Nanobody variants against an archaeal thioredoxin

The target was thioredoxin from a Thermoproteota archaeon, possibly one domain of the full protein: MVGELEDEELERILEKKYKEILKEFEKAKLKYGKPIVLNSNNFDEYIHKAKFAIIDFWAEWCMPCKIIAPIIEELAREYPDVLFGKVNVDENPDLAERFYVSAIPTLIIFKNGEYRDRIVGVIPKIKLQKLINSYRRI

Starting nanobody, numbered sequentially along the chain: QVQLQESGGGLVQPGGSLRLSCAASGSDFSRYAFGWYRQPPGKQREWVATITSRGSTNYADSVKGRFAISRDNAKNTVYLQMNDLKPEDTAVYYCNADRGPYQSWGQGTQVTVSS

Folding the sequences together gives this model.
């Protein structure tokens, strides 16, 4: 009798734990792993869902932006829990204006949906990694 | 710099509707993105909706299909139409004016959804 009740309670605990594991597995499938194209219609939704985000403001005519692009792709793979967003300033002039983006490339850093910092111009991968690690620790 | 004043909060029954208003004063209303945030009792302030300077809208999942943000540039006013209200919508609602690193906040308006 007592053992049967403890076995039933253990089964409930295991079922709850199993559901939690499945839910976290489904969340892991939704992790980024690559740069995400952002625009005026999805920017705020993505920013407010992400714990940490780096947003690359760029344009097709911007040659230094092409130096940053592969760095962002590598970091997106290395930090799949970090939102690496790309905003084309010619297609999204309102976002560029909102964030005072007057030179490109510009990387803007968000934490918990809040503006934290910006980097104007090209930055080496290792320096950007150090910055990411610093903001994630805080 | 813009100054913000919310209004339109109150007590409403579940399933009811309210329309919040945010009056903005100062320069350059049309250049700002505006947002609504809310702070439920004992919880952190959370994002609800944003409307960009060009009129694009974004919503938190919890309010999609029930809430609608809008702006009237002629009246320098932002609105939040809240339909099908639920007890979990109870919060102080704040208006926010957003120019990236430069943000302004209203003082908030209380919305209470209770029988």
């Amino acid at each position: 009798m007592v053992g049967e009740l403890e076995d039933e309670e253990l089964e409930r605990i295991l079922e709850k734990k199993y559901k939690e594991i499945l839910k976290e597995f489904e969340k892991a499938k939704l992790k980024y792993g690559k740069p995400i194209v952002l625009n005026s219609n999805n920017f705020d939704e993505y920013i407010h869902k992400a714990k940490f985000a780096i947003i690359d403001f760029w344009a097709e005519w911007c040659m230094p932006c092409k130096i940053i692009a592969p760095i962002i792709e590598e970091l997106a793979r290395e930090y799949p829990d970090v939102l690496f967003g790309k905003v084309n300033v010619d297609e999204n002039p309102d976002l560029a204006e909102r964030f005072y983006v007057s030179a490109i490339p510009t990387l803007i850093i968000f934490k918990n949906g809040e503006y934290r910092d910006r980097i104007v111009g090209v930055i080496p991968k290792i320096k950007l990694q150090k910055l990411i690690n610093s903001y994630r620790r805080i | 710099q813009v100054q913000l004043q919310e209004s339109g909060g109150g007590l409403v029954q579940p399933g009811g509707s309210l329309r919040l208003s945010c009056a903005a004063s100062g320069s350059d209303f049309s250049r700002y993105a505006f947002g609504w945030y809310r702070q439920p009792p004992g919880k952190q302030r959370e994002w609800v909706a944003t409307i960009t300077s060009r009129g694009s809208t974004n919503y938190a999942d919890s309010v999609k299909g029930r809430f609608a943000i809008s702006r009237d540039n002629a009246k320098n006013t932002v609105y939040l139409q809240m339909n099908d209200l639920k007890p979990e919508d109870t919060a102080v609602y704040y208006c926010n004016a957003d120019r990236g690193p430069y943000q302004s906040w209203g003082q908030g308006t209380q919305v209470t959804v209770s029988s």

All structures and outcomes here were computed, and no affinity was measured.

Variant 1. With T50→R + P101→F introduced into the starting nanobody, predicted affinity for the target fell sharply. In the parent, T50 of CDR2 lay against target D44, and P101 of CDR3 rested on target Y100 and Y115. The variant could not be placed on the target with confidence, so its contacts were unknown. Both replacements added bulk, and phenylalanine also removed proline's constraint on the loop, but their effects could not be separated.

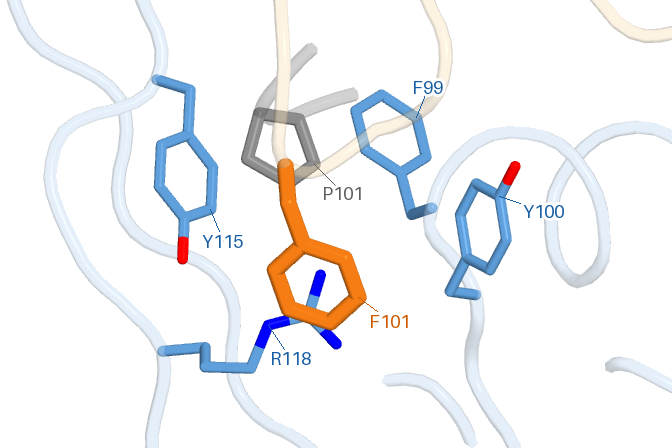
P101→F near target F99, Y100, Y115 and R118, with the old side chain in gray, the new one in orange and target residues in blue. These views use one predicted model apiece and draw its polar contacts as dashes; the text goes by what most predictions agree on, which may be fewer bonds.

Variant 2. Swapping in T52→S left the nanobody a stronger predicted binder. T52 in CDR2 had hydrogen-bonded to D94 on a target helix, whereas serine only grazed that residue. Nearby, binder N58 settled against target E45 but lost its contact with N42 and its hydrogen bonds to the backbone of N41 and E45. These contacts did not explain the gain, though dropping a methyl group may have let the loop sit more comfortably. The variant became the parent.

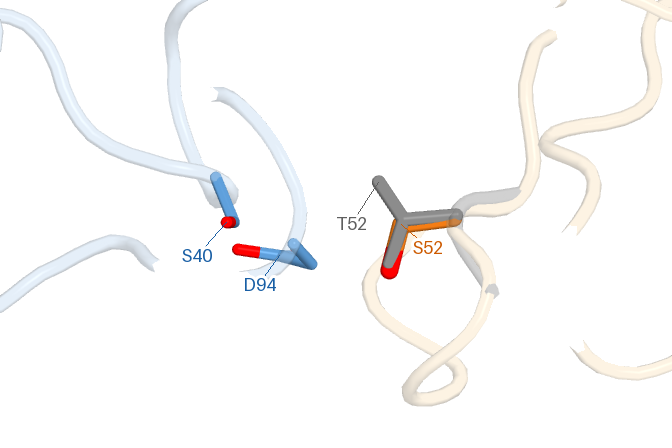
T52→S with target S40 and D94.

Variant 3. The status of S56→T was a large drop in predicted affinity from the parent. S56 in CDR2 had touched S40 and hydrogen-bonded to N41, both in a target loop. Threonine touched both but made no hydrogen bond. Binder N58 also left target E45, while binder R99 gained a hydrogen bond to the backbone of target E97. In this pose, the added methyl may have kept the hydroxyl from its partner. The parent was kept.

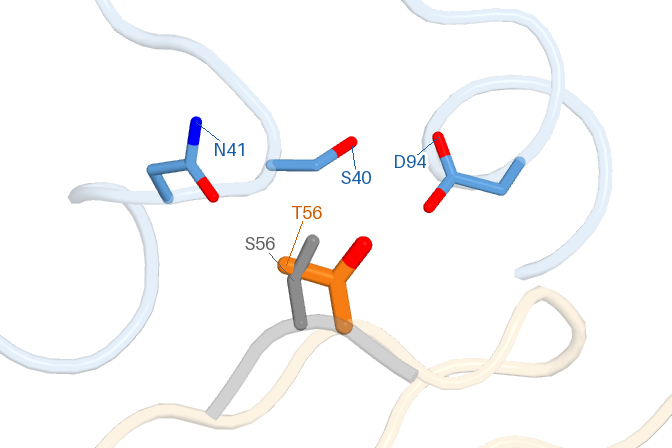
S56→T with target S40, N41 and D94.

Variant 4. With D98→T + Q103→S introduced in CDR3, predicted affinity rose. Binder D98 had formed a salt bridge with target R98, and threonine packed against that arginine instead. Q103 had no stable partner, whereas the shorter serine hydrogen-bonded to E114 on a target strand. Elsewhere, framework R45 gained packing and a backbone hydrogen bond with target H48, and binder T50 gained a hydrogen bond to target D44. The binder lost the salt bridge from R31 to target E97, along with the contacts of W47 with target H48 and S56 with target S40. The new hydrogen bonds may have outweighed these losses, but neither replacement could be credited alone. Both were carried forward in the new parent.

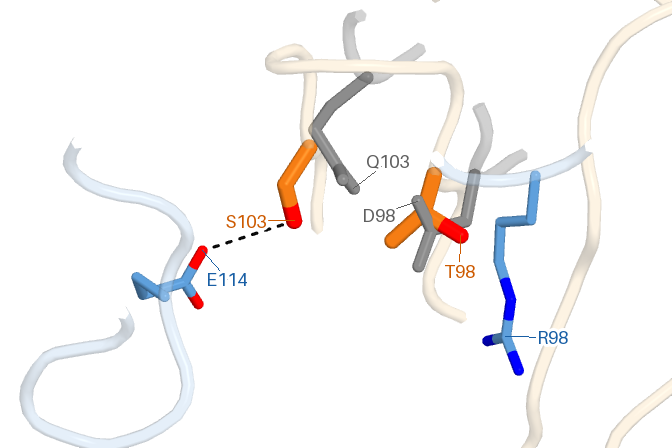
D98→T + Q103→S with target R98 and E114.

Variant 5. Swapping in S53→T made the nanobody a much weaker predicted binder. S53 in CDR2 had hydrogen-bonded to E97 on a target helix, and the variant gave no reliable model of the complex. Since threonine retained a hydroxyl, its branching was the likelier problem, perhaps crowding the site or altering the turn of the loop.

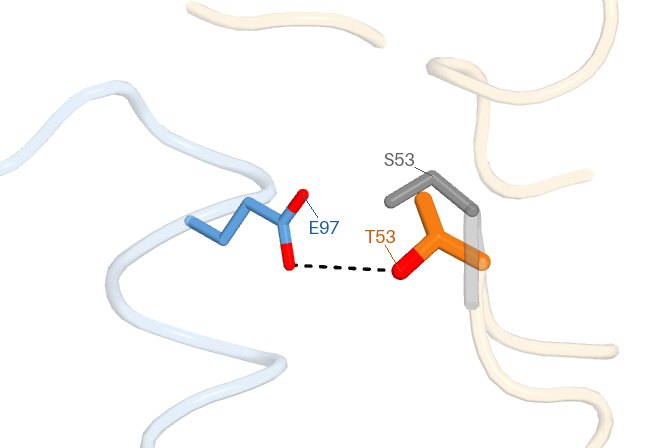
S53→T with target E97.

Variant 6. For S53→L + R54→Q, predicted affinity was greatly diminished relative to the parent. Leucine lay against target E97 and R98 but could not supply serine's hydrogen bond to E97. R54, also in CDR2, had formed salt bridges with target D94 and E97, while neutral glutamine merely touched D94. Binder R45 lost target H48, and framework D61 gained a salt bridge with target K49 but approached the like-charged E45. Removing polar partners from the acidic D94/E97 patch was a plausible cause, although the share of each replacement was unknown.

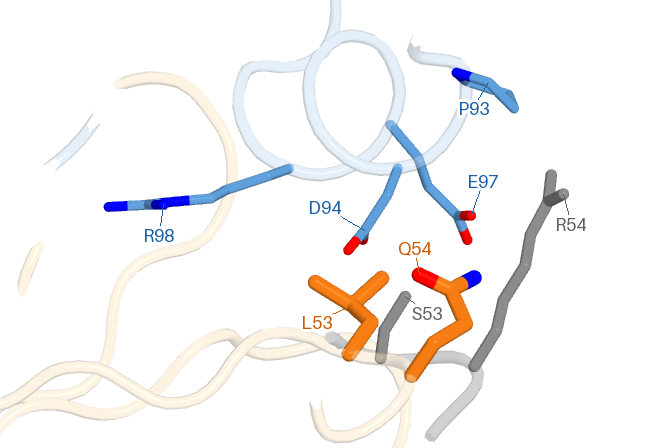
S53→L + R54→Q with target P93, D94, E97 and R98.

Variant 7. With R54→G introduced, computed affinity fell steeply. Glycine removed the side chain that had bridged target D94 and E97, and no dependable pose emerged. Together with variant 6, this suggested that the two carboxylates favored a long, positively charged partner, though glycine may also have loosened CDR2.

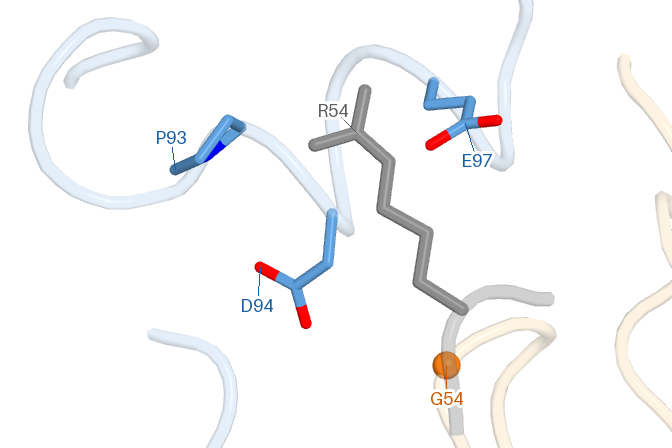
R54→G with target P93, D94 and E97.

Variant 8. Swapping in P101→G left a far weaker binder by prediction. Proline had packed against Y115 on a target strand, and the position of the glycine variant on the target was uncertain. The proline ring probably both supplied a compact nonpolar surface and held CDR3 in shape. Glycine could do neither, and the phenylalanine in variant 1 would also have lacked that backbone constraint.

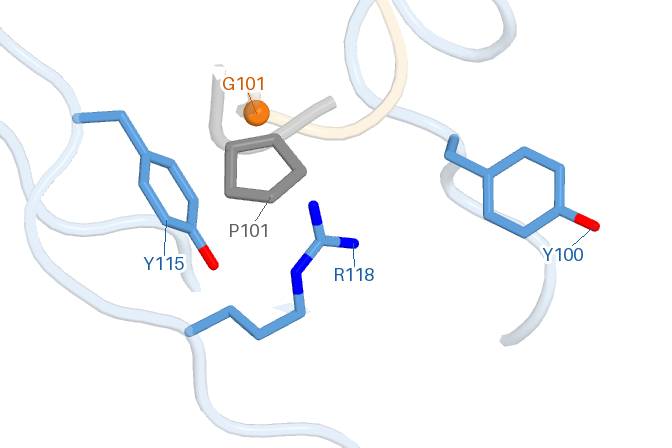
P101→G with target Y100, Y115 and R118.

Variant 9. The status of R99→N was a severe loss of predicted affinity. Binder R99 in CDR3 had both packed against and hydrogen-bonded to Y100 in a target loop. The variant yielded no trustworthy complex. Arginine can lie along an aromatic ring while donating a hydrogen bond, and asparagine was probably too short to do both here.

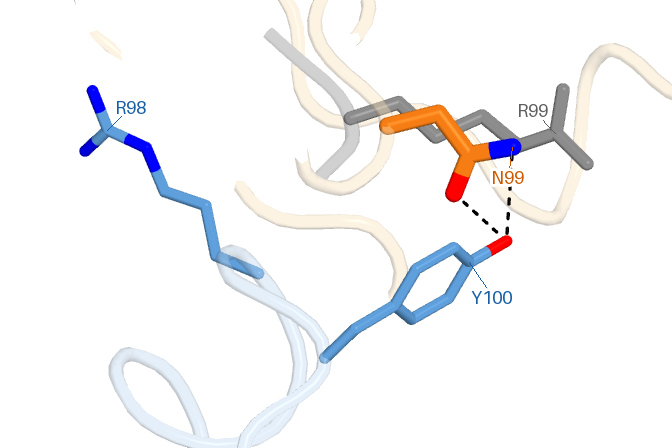
R99→N with target R98 and Y100.

Variant 10. With S103→K introduced, modelled affinity dropped far below the parent's. Serine had hydrogen-bonded to target E114, and the lysine variant had no well-defined pose. Lysine might have been expected to pair with a glutamate, but the earlier Q103 had also made no lasting contact. This suggested that a short hydrogen-bond donor fitted the spacing better than a long one.

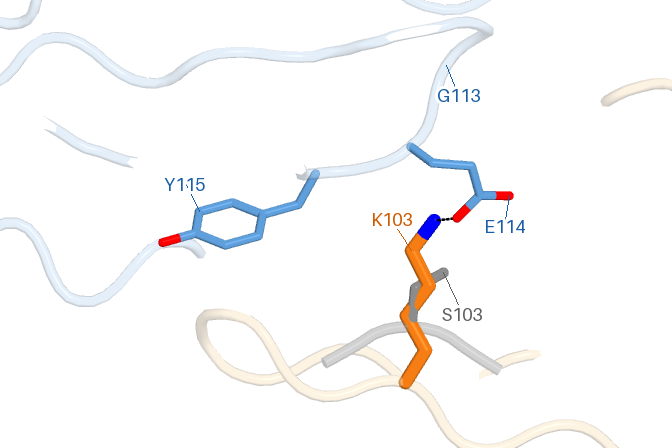
S103→K with target G113, E114 and Y115.

Variant 11. Swapping in S56→R gave a much weaker predicted binder. In this parent, S56 only brushed target D94, whereas arginine packed against it and formed a salt bridge. The added contacts did not account for the decline. Arginine might have crowded a carboxylate already engaged by binder S52 and R54, but that remained conjecture.

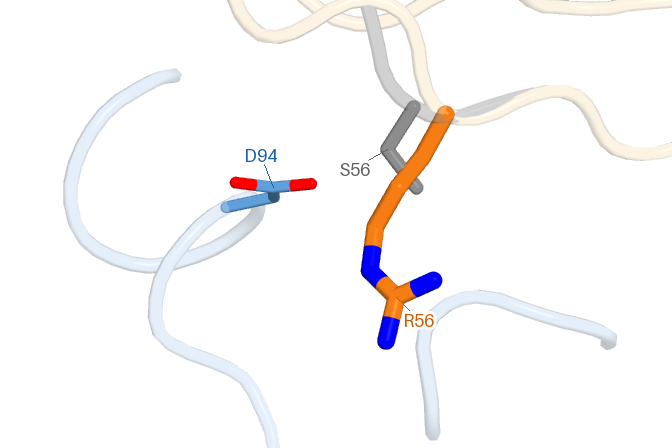
S56→R with target D94.

Variant 12. For A33→D + T50→R, predicted affinity was far lower than the parent's. A33 in CDR1 had packed against target R98, which aspartate scarcely reached despite its opposite charge. R50 gave up threonine's hydrogen bond to target D44 and lay against target R98, bringing positive charges together. Binder S52 lost its hydrogen bond to target D94, and at target H48 a hydrogen bond from binder Y37 replaced the contacts of R45. Charge repulsion and the loss of snug contacts could both have contributed.

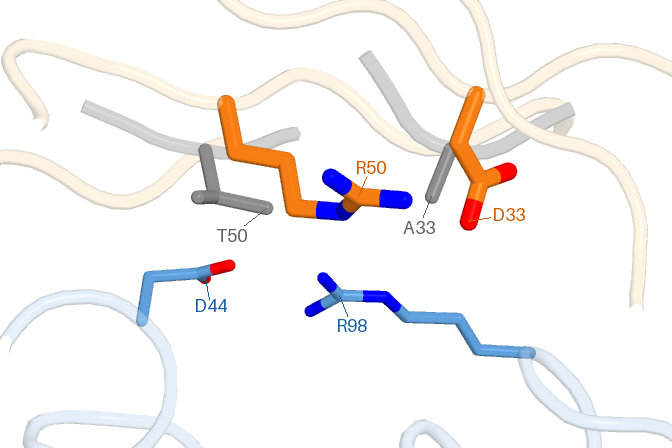
A33→D + T50→R with target D44 and R98.

Variant 13. With S56→R + R99→Y introduced, predicted affinity fell by a wide margin. R56 now lay against target S40 instead of D94. Tyrosine preserved the packing on target Y100 but not arginine's hydrogen bond. Binder S103 lost its bond to target E114, and binder Y37 again took over from R45 at target H48. Because S56→R had been very unfavorable alone, the cost of the tyrosine could not be judged.

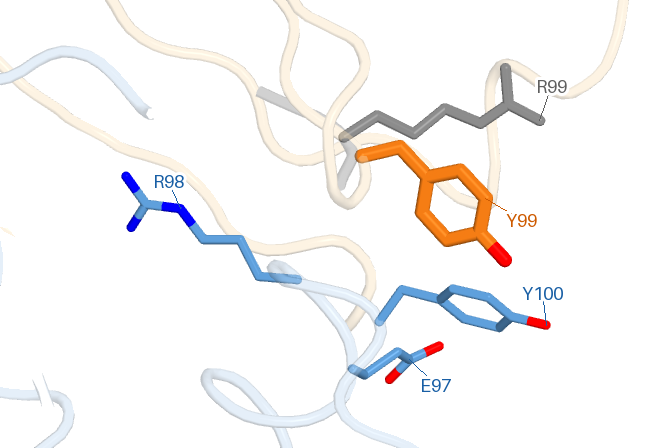
R99→Y with target E97, R98 and Y100.

Variant 14. Swapping in T50→K + N58→S left the nanobody a far poorer predicted binder. In the parent's CDR2, T50 hydrogen-bonded to target D44 and N58 packed against target S40 and N41. No convincing pose was obtained for the variant. Lysine may have met the same repulsion from target R98 as arginine had, and serine may have fallen short of the S40/N41 loop.

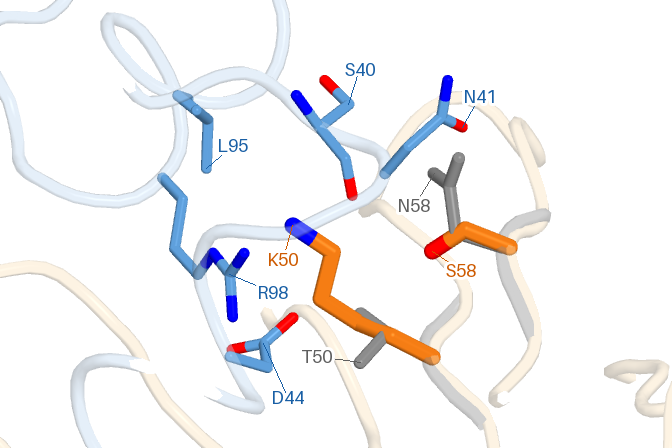
T50→K + N58→S, with the variant laid onto the parent's pose beside target S40, N41, D44, L95 and R98.

Variant 15. The status of Y32→F + S56→T was predicted affinity roughly equal to the parent's. Neither aromatic residue at position 32 in CDR1 made a steady target contact. T56 hydrogen-bonded to target D94, which serine had hardly touched, without an evident net benefit. Unlike in variant 3, the parent had no bond from S56 to target N41 to lose, which may explain why threonine was tolerated, although a contribution from Y32→F could not be excluded. Neither replacement was carried forward.

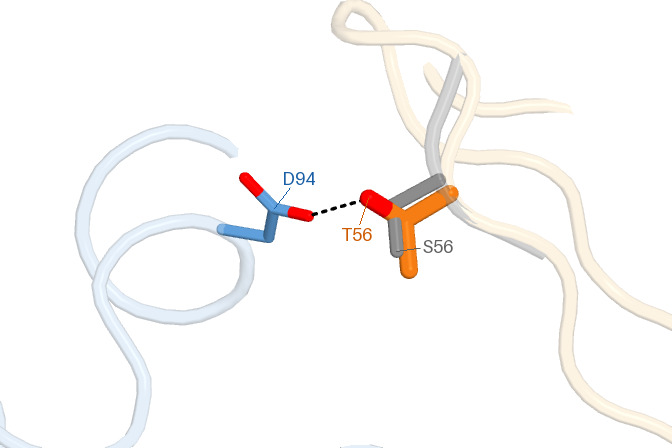
S56→T with target D94.

Variant 16. With T50→A + S56→N introduced, computed affinity declined sharply. Alanine removed the hydroxyl that had bonded to target D44, and asparagine enlarged a side chain at the edge of target D94. The complex could not be modelled reliably. Alanine added neither bulk nor charge, which hinted that the T50 hydroxyl itself mattered, but position 50 was never changed alone.

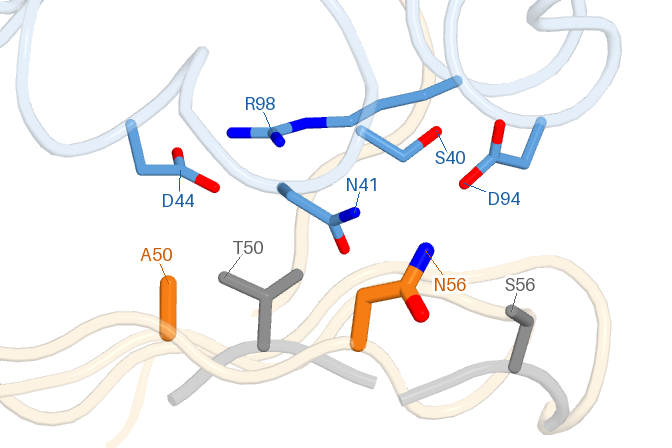
T50→A + S56→N with target S40, N41, D44, D94 and R98.

Variant 17. Swapping in S52→T, which restored the starting residue, made a much weaker predicted binder. In this parent, serine packed against and hydrogen-bonded to target D94, while threonine made only glancing contact. The binder also lost the hydrogen bonds from S53 to target E97 and S103 to target E114, and the salt bridge from R54 to target D94. New packing by W47 on target H48 and P101 on target Y100 evidently did not compensate. As in variant 2, serine was favored, possibly because the extra methyl shifted CDR2.

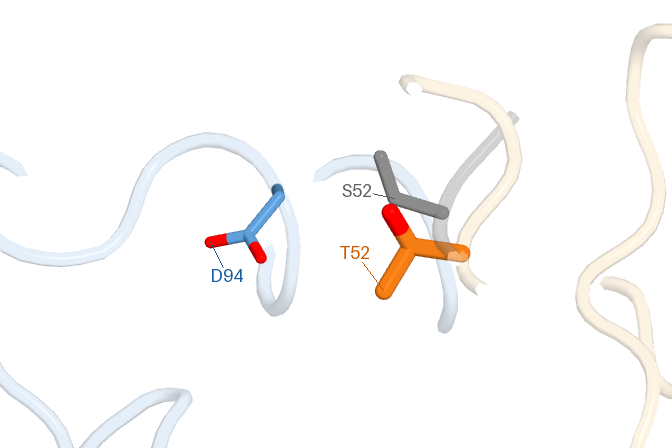
S52→T with target D94.

The best design was variant 4, carrying T52→S + D98→T + Q103→S. Its interface was modelled with confidence, and its predicted binding was far better than that of the starting nanobody.

Final sequence: QVQLQESGGGLVQPGGSLRLSCAASGSDFSRYAFGWYRQPPGKQREWVATISSRGSTNYADSVKGRFAISRDNAKNTVYLQMNDLKPEDTAVYYCNATRGPYSSWGQGTQVTVSS

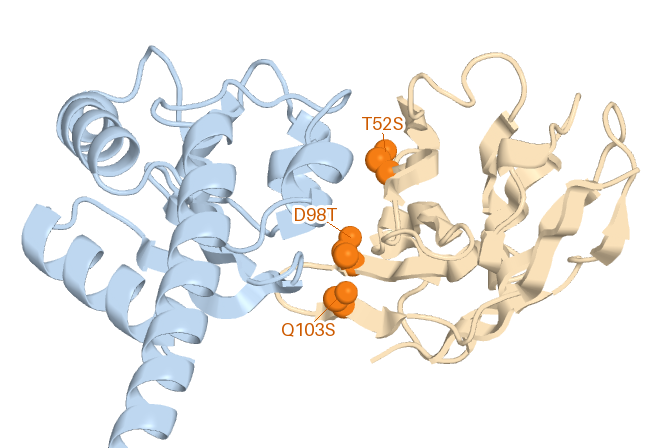
The final complex, with the target in pale blue, the binder in pale orange and the side chains that differ from the start as orange spheres.

Overall, the predictions favored a binder that met the target's acidic D94/E97 patch with small, unbranched serines at 52 and 53 and an arginine at 54. Target D44 was paired with the short hydroxyl side chain of binder T50, and the S40/N41 loop with binder N58. Target R98 was met by compact, neutral A33 and T98 and by the backbone of G100, although these positions were not tested singly. In CDR3, the preferred partners were arginine at 99 for target Y100, proline at 101 for target Y115 and serine at 103 for target E114. Framework Y37, R45 and W105 surrounded target H48, and W47 covered target D44 and E45, though none of these was varied. The predictions argued against long, positive side chains at binder positions 50, 56 and 103, branching at 52 and 53, and glycine at 54 or 101. Preserving closely fitted hydrogen bonds and loop shape was favored over adding a charge simply because an opposite one lay nearby.